Student: How does a small helical protein grip a surface where oily side chains lie among charged ones? That is the problem at this site on the RNA polymerase sigma-70 factor from Flavobacteriales.

The target sequence is: MTSSNQFGKIQQGDKKAFESLFRDRYSAMCNFANSYLNDYSQSEDIVQAVFIKLWEKRSEIHIESSVDGFLFQSIKNSCLNELKHDKVKSKHRAHVLYTDSAATETDYIEAKELNEIIQERIQALPEKRREIFKLSRENGLRYAEIAEKLNISIKTVETQMSLSLKYLRENLKHLFSLLVLFLEGFK

The starting 67-residue minibinder is: MSEEELQKFKENAIDLIVFGISEMMEETKDEEIKELLRAYGKQAIEQVENSDFKGAGETLRKAQNAQ

Tutor: It must bury the oily groups without stranding the charges, here using its first and third helices. Every structure and outcome that follows is computed, not measured. Substitutions are always in the binder, and the partners we name for them belong to the target.

Student: The first mutant has asparagine in place of Leu16, tryptophan in place of Phe19 and arginine in place of Lys54. Leu16 sits among the target's Ile118, Leu172, Leu175, Phe176 and Leu179, Phe19 meets Phe133, Leu165, Leu168 and Leu172, and Lys54 is peripheral. Is it expected to keep, gain or lose binding?

Tutor: Likely to lose binding, with no dependable bound arrangement. A polar amide and a bulkier ring may both fit this oily surface poorly, but their effects cannot be separated.

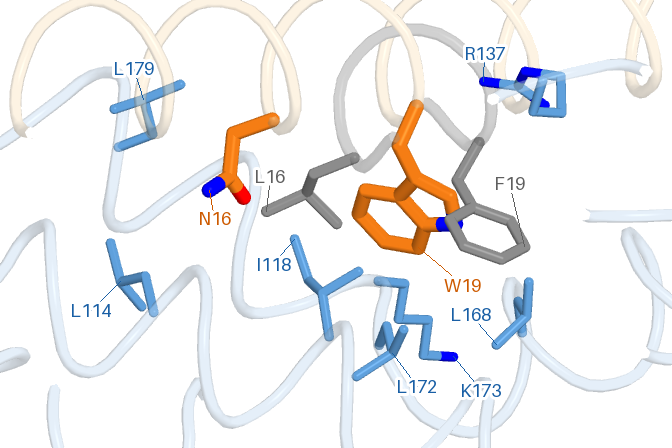
Tryptophan in place of Phe19 and asparagine in place of Leu16, with old side chains gray, new ones orange and target residues, including Ile118 and Leu172, blue. Only one of the repeated predictions is pictured each time, with dashes for its possible hydrogen bonds; some don't hold up in repeat predictions, and the text doesn't count them.

Student: Does tyrosine in place of Leu16, alone in that same oily cluster, weaken predicted binding?

Tutor: Yes, it does, and the complex becomes uncertain. The pocket probably lacks room for the ring or a partner for its hydroxyl.

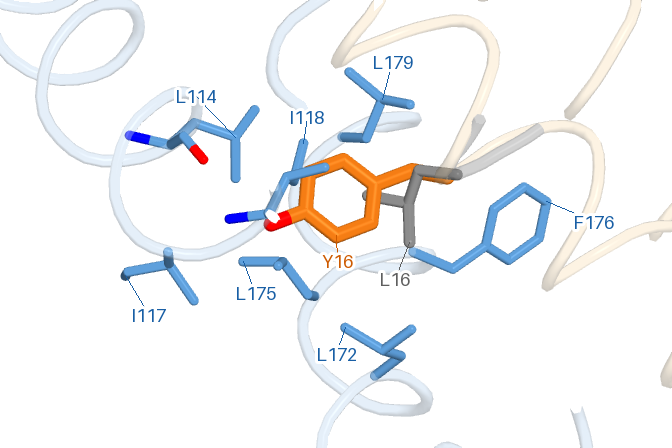
Tyrosine in place of Leu16, laid onto the earlier pose near target Ile118, Leu172 and Leu175.

Student: Asp15 touches Ile122 and Phe133 and forms a salt bridge with Arg137. Does alanine in place of Asp15 raise, lower or preserve modelled binding?

Tutor: It roughly preserves it, so the starting design stays. Alanine finds no lasting partner, and the binder repositions, its Glu27 pairing with target Lys173. The aspartate's salt bridge seems dispensable, or is compensated.

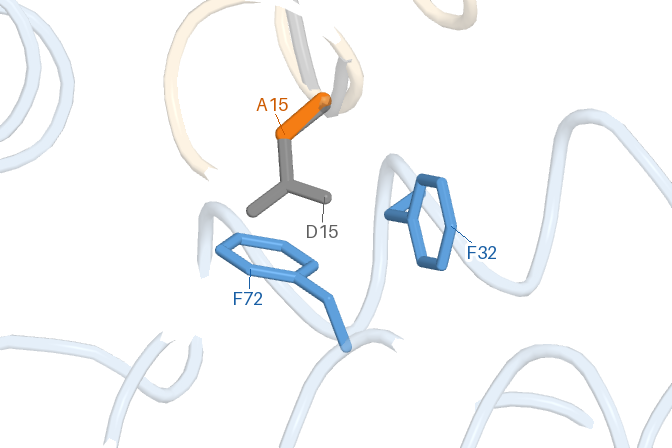
Alanine in place of Asp15, with the old binder laid onto the new pose and target Phe32 and Phe72 drawn.

Student: Take methionine in place of Phe9, tyrosine in place of Leu16 and proline in place of Glu58. Phe9 contacts Asn115, Phe182 and Leu183, Leu16 fills its pocket, and Glu58 grazes Glu184. Any predicted binding penalty?

Tutor: Yes, a penalty, and no reliable placement. Tyrosine is already unfavourable alone, and proline may also disrupt the third helix. Methionine cannot be judged from this.

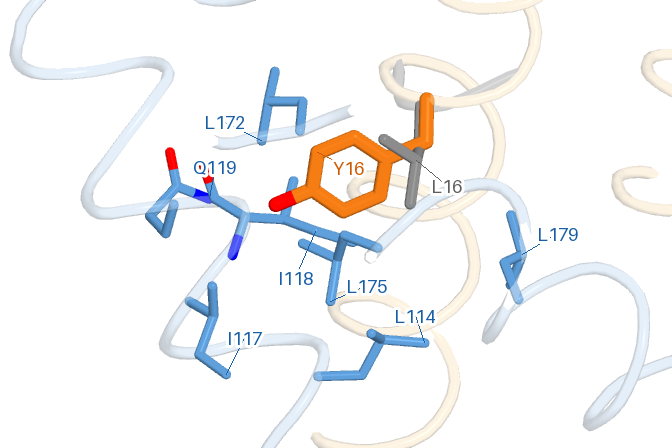
Tyrosine in place of Leu16, overlaid on the earlier pose beside target Ile118, Leu175 and Leu179.

Student: Is leucine in place of Phe9, the ring against Asn115, Phe182 and Leu183, a favourable change in the predictions?

Tutor: Yes, favourable, and this becomes the best design so far. Leucine keeps the Phe182 contact while the binder resettles, bringing its Val18 against target Phe133. A smaller hydrophobic side chain may let the first helix seat better.

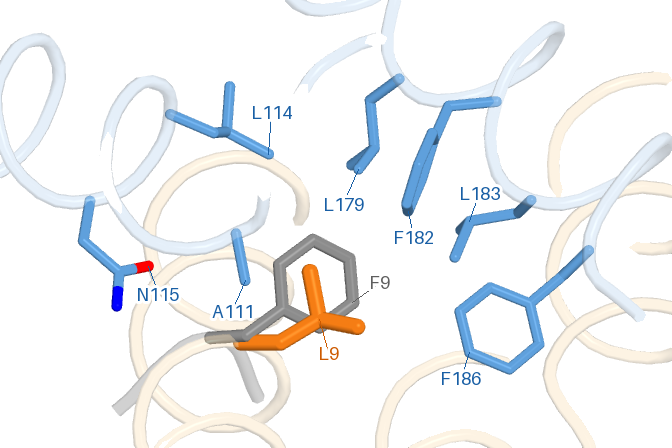
Leucine in place of Phe9, near target Asn115, Phe182 and Leu183.

Student: On that design, consider histidine in place of Asn12, alanine in place of Ser22 and arginine in place of Glu58. Asn12 hydrogen-bonds to Asn115 and touches Ile118, Ser22 meets Leu165, and Glu58 skims Glu184. Should we expect binding to be kept, gained or lost?

Tutor: Likely lost, by a wide margin. With no trustworthy complex, contacts cannot identify the substitution responsible.

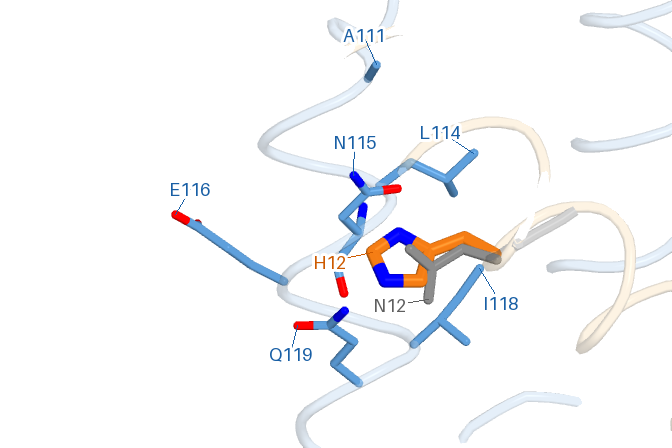
Histidine in place of Asn12, laid onto the earlier pose near target Asn115, Ile118 and Gln119.

Student: Asp15 now touches Ile122 and Phe133 and pairs with both Lys134 and Arg137. Does leucine in place of Asp15 weaken computed binding?

Tutor: No, it strengthens it greatly, and we carry it forward. Leucine lies against Arg137, and the binder shifts, adding salt bridges from its Glu23 to Lys173 and its Glu26 to Arg169. Since alanine made little difference earlier, removing the charge is probably not enough. Leucine can also cover the carbon chain of the arginine.

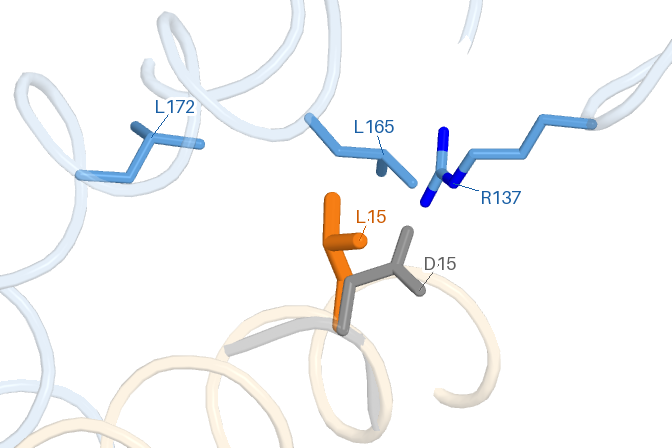
Leucine in place of Asp15, with the old binder laid onto the new pose and target Arg137, Leu165 and Leu172 drawn.

Student: Asn12 still bonds to Asn115 and touches Ile118. Indicate whether histidine in place of Asn12, by itself, raises, lowers or preserves predicted binding.

Tutor: Preserves it, more or less, so the best design so far is unchanged. Histidine keeps both interactions and rests more closely against Asn115. Either polar side chain apparently serves.

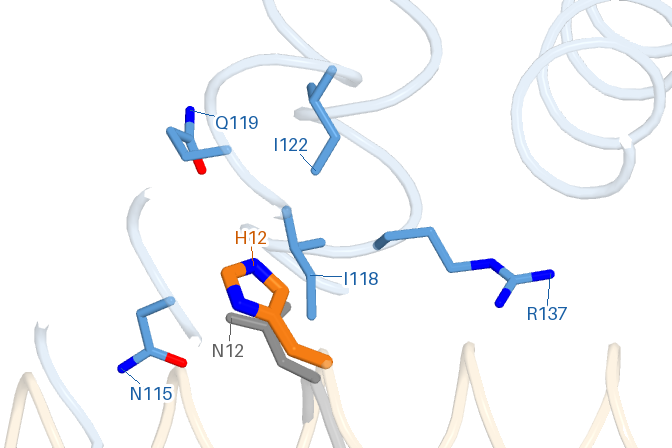
Histidine in place of Asn12, beside target Asn115 and Ile118.

Student: Another mutant has isoleucine in place of Leu15, lysine in place of Ile21 and valine in place of Lys54. Leu15 lies against Arg137, Ile21 brushes Phe176, and Lys54 skirts Leu183, Glu184 and Phe186. Any modelled penalty?

Tutor: Yes, a large one. Ile15 and Lys21 hold no consistent contacts, Val54 stays marginal, and binder Glu23 loses its bridge to Lys173. Isoleucine's branching near the backbone or lysine's charge could disturb the helix's seating, but neither is isolated.

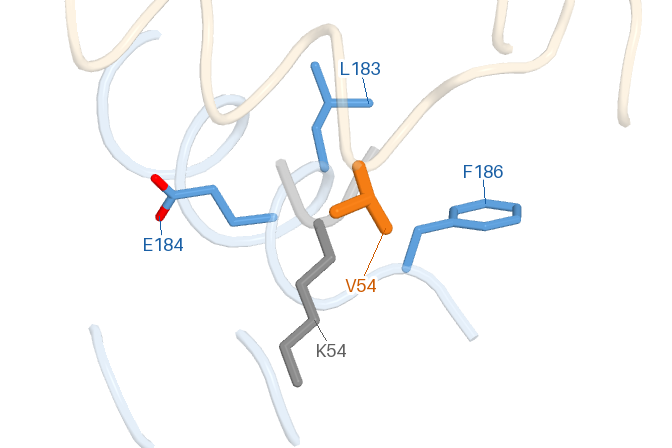
Valine in place of Lys54, near target Leu183, Glu184 and Phe186.

Student: Leu9 now nestles against Ala111, Phe182 and Phe186. Could you say whether histidine in place of Leu9 is predicted to be favourable?

Tutor: No, strongly unfavourable. Histidine hydrogen-bonds to Asn115 but abandons both phenylalanines. One polar bond probably cannot repay the lost hydrophobic burial.

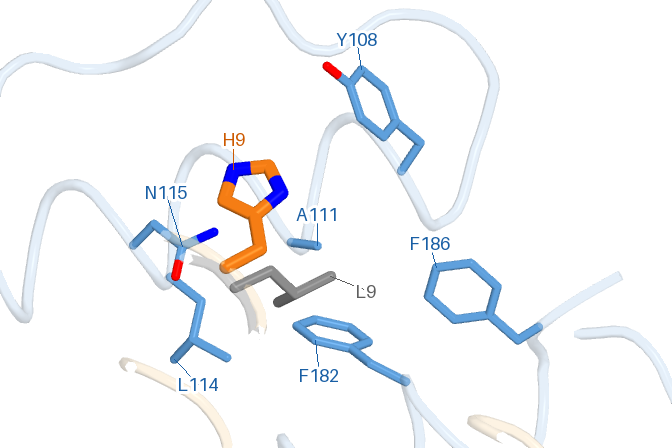
Histidine in place of Leu9, among target Asn115, Phe182 and Phe186.

Student: What about phenylalanine in place of Asn12, glutamate in place of Leu15 and valine in place of Phe19? The old residues meet, respectively, Asn115 and Ile118; Arg137; and Leu165, Leu168, Arg169 and Leu172. Is binding expected to hold, rise or fall?

Tutor: Likely to fall steeply, with no credible docking. The mutant removes a hydrogen-bonding group, restores charge at position 15 and shrinks a central hydrophobic side chain. Any of these might contribute.

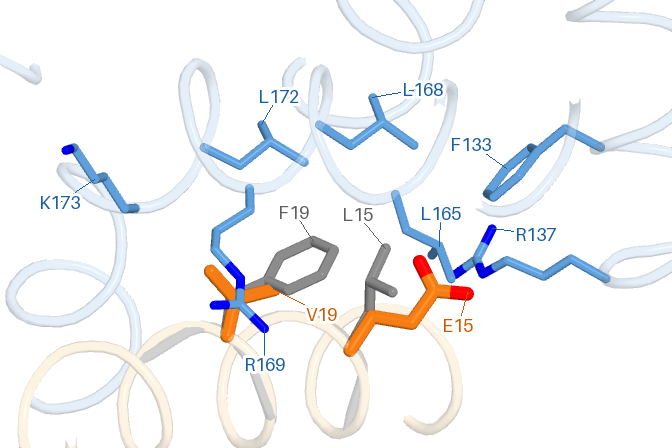
Valine in place of Phe19 and glutamate in place of Leu15, overlaid on the earlier pose near target Arg137, Leu165 and Leu172.

Student: Consider leucine in place of Glu11, histidine in place of Asn12 and alanine in place of Ser22. Glu11 only grazes Arg137, Asn12 bonds to Asn115, and Ser22 just reaches Arg169. Do they weaken predicted binding?

Tutor: No, they strengthen it, and all three join the best design so far. Leu11 lies against Arg137 and Glu138, His12 keeps the hydrogen bond, Ala22 remains peripheral, and binder Leu15 gains Phe133. Histidine alone was neutral, so the gain may come from leucine's added coverage, alanine's helix preference, or the combination.

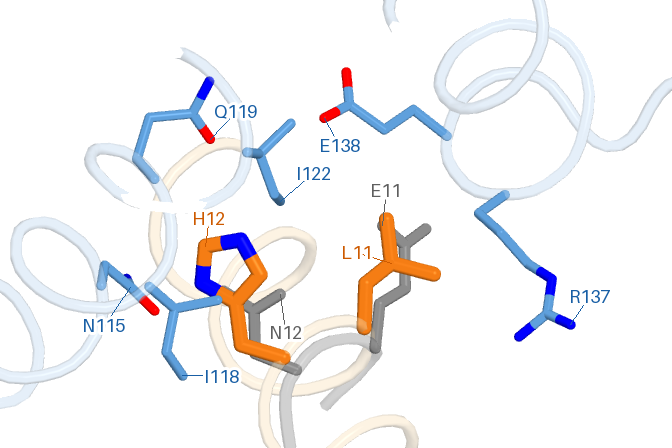
Histidine in place of Asn12 and leucine in place of Glu11, near target Asn115, Arg137 and Glu138.

Student: Glu26 forms a salt bridge with Arg169. Does glutamine in place of Glu26 raise, lower or preserve computed binding?

Tutor: Lowers it. Glutamine still hydrogen-bonds to Arg169 and has nearly the same shape, which suggests that the negative charge itself matters.

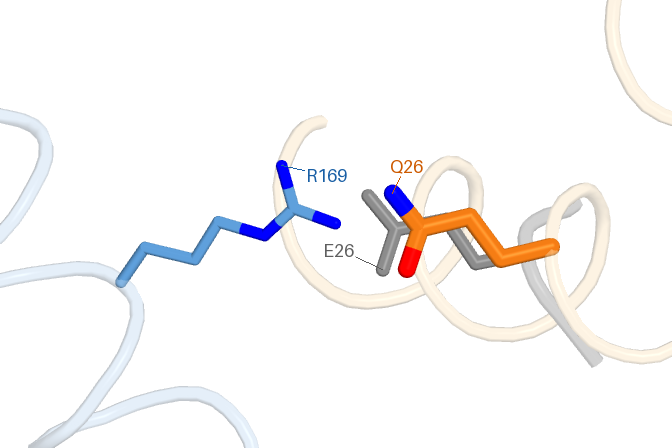
Glutamine in place of Glu26, beside target Arg169.

Student: Glu23 lies against Arg169 and Lys173 and forms salt bridges with both. Any predicted penalty from tryptophan in place of Glu23?

Tutor: Yes, a heavy penalty. Tryptophan touches only Lys173, and both bridges disappear. Its bulk seems a poor exchange for a carboxylate between two positive groups.

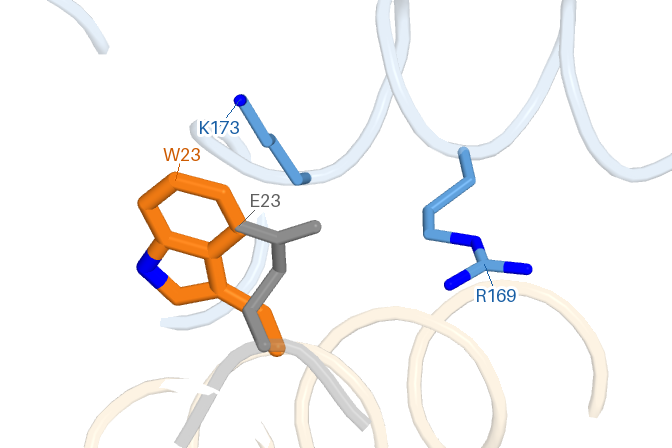
Tryptophan in place of Glu23, with target Arg169 and Lys173.

Student: Is tyrosine in place of Glu26, Arg169's other partner, a favourable change in the model?

Tutor: No, very unfavourable. Tyrosine makes no stable contact, and binder Glu23 lies less closely against Lys173. Glutamine at least retained a hydrogen bond, which may explain its smaller loss.

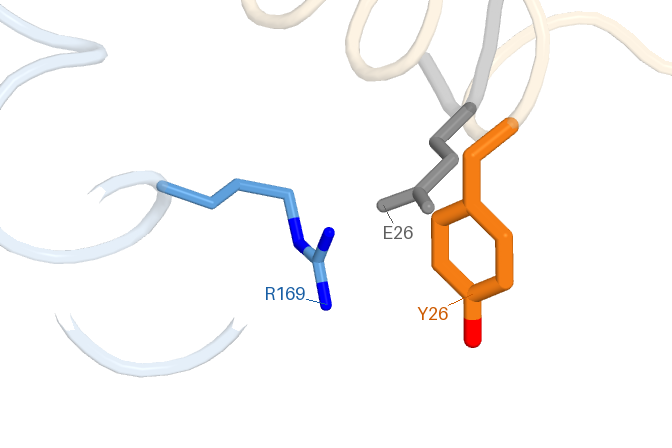
Tyrosine in place of Glu26, near target Arg169.

Student: Gly20 makes only a faint contact with Phe176. Is the mutant with phenylalanine in place of Gly20 expected to keep, gain or lose binding?

Tutor: Likely to lose a great deal. The ring reaches Phe176 and Val180, but binder Leu16 loses Leu175, Phe19 loses Leu172, and Glu23 loses its bridge to Lys173. It probably acts as a wedge where glycine allows a close approach.

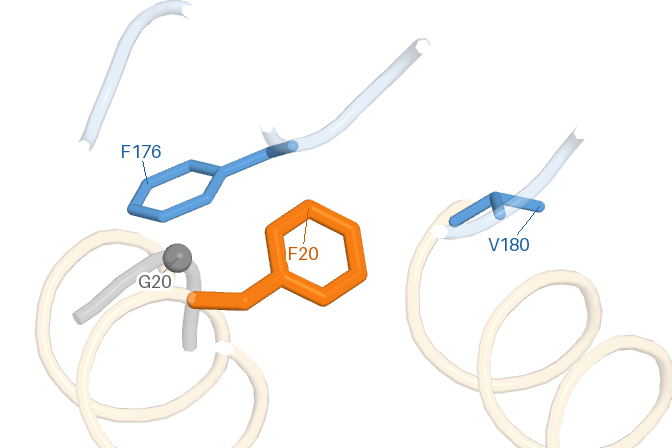
Phenylalanine in place of Gly20, against target Phe176 and Val180.

Student: Take serine in place of Leu9, aspartate in place of Leu16 and tryptophan in place of Ala22. Leu9 touches Phe182 and Phe186, Leu16 meets Ile118, Leu172, Leu175 and Leu179, and Ala22 skims Arg169. Does this weaken predicted binding?

Tutor: Yes, severely, and no convincing complex emerges. Putting polar groups at two oily contacts is a plausible cause, though the tryptophan may contribute too.

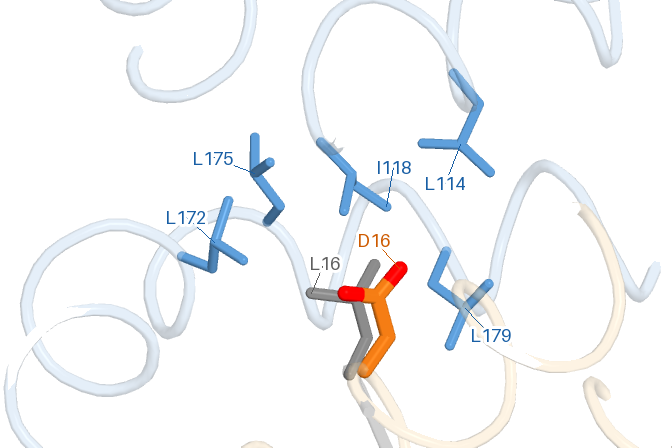
Aspartate in place of Leu16, laid onto the earlier pose among target Ile118, Leu172, Leu175 and Leu179.

Student: Which design comes out best overall?

Tutor: The one carrying Leu9, Leu11, His12, Leu15 and Ala22. It is predicted to bind far better than the starting design, with a confidently modelled interface.

Its sequence is: MSEEELQKLKLHAILLIVFGIAEMMEETKDEEIKELLRAYGKQAIEQVENSDFKGAGETLRKAQNAQ

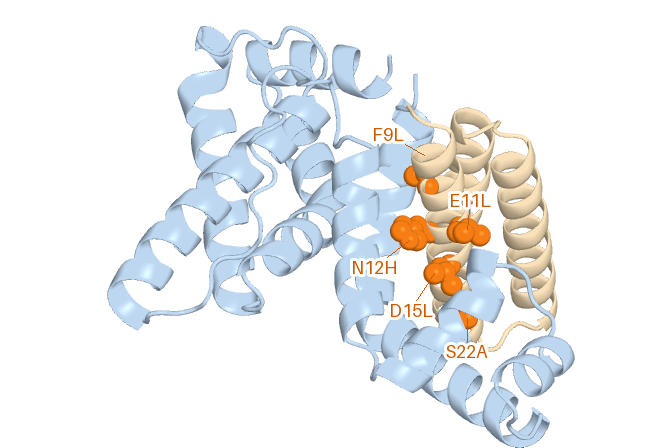
The final complex, with the target pale blue, the binder pale orange and side chains that differ from the start as orange spheres.

Student: What does this target want from a binder?

Tutor: The predictions favor a well-fitted hydrophobic stripe on the first helix: Leu9 against target Phe182 and Phe186, Leu16 in the pocket around Ile118 and Leu175, and Phe19 against Leu165, Leu168 and Leu172. Near target Phe133 and Arg137, they favor leucine at 15 and, less certainly, at 11. Binder position 12 accepts asparagine or histidine for bonding to Asn115, while Glu23 and Glu26 supply negative charge for target Arg169 and Lys173. On the third helix, binder Phe53, Leu60, Arg61 and Gln64 cover the target from Phe176 to Phe186, though none is varied here.

Avoid polar side chains at 9 and 16, large rings at 16 and 20, and loss of the charge at 23 or 26. The predictions favor a new contact only when it costs less than it adds.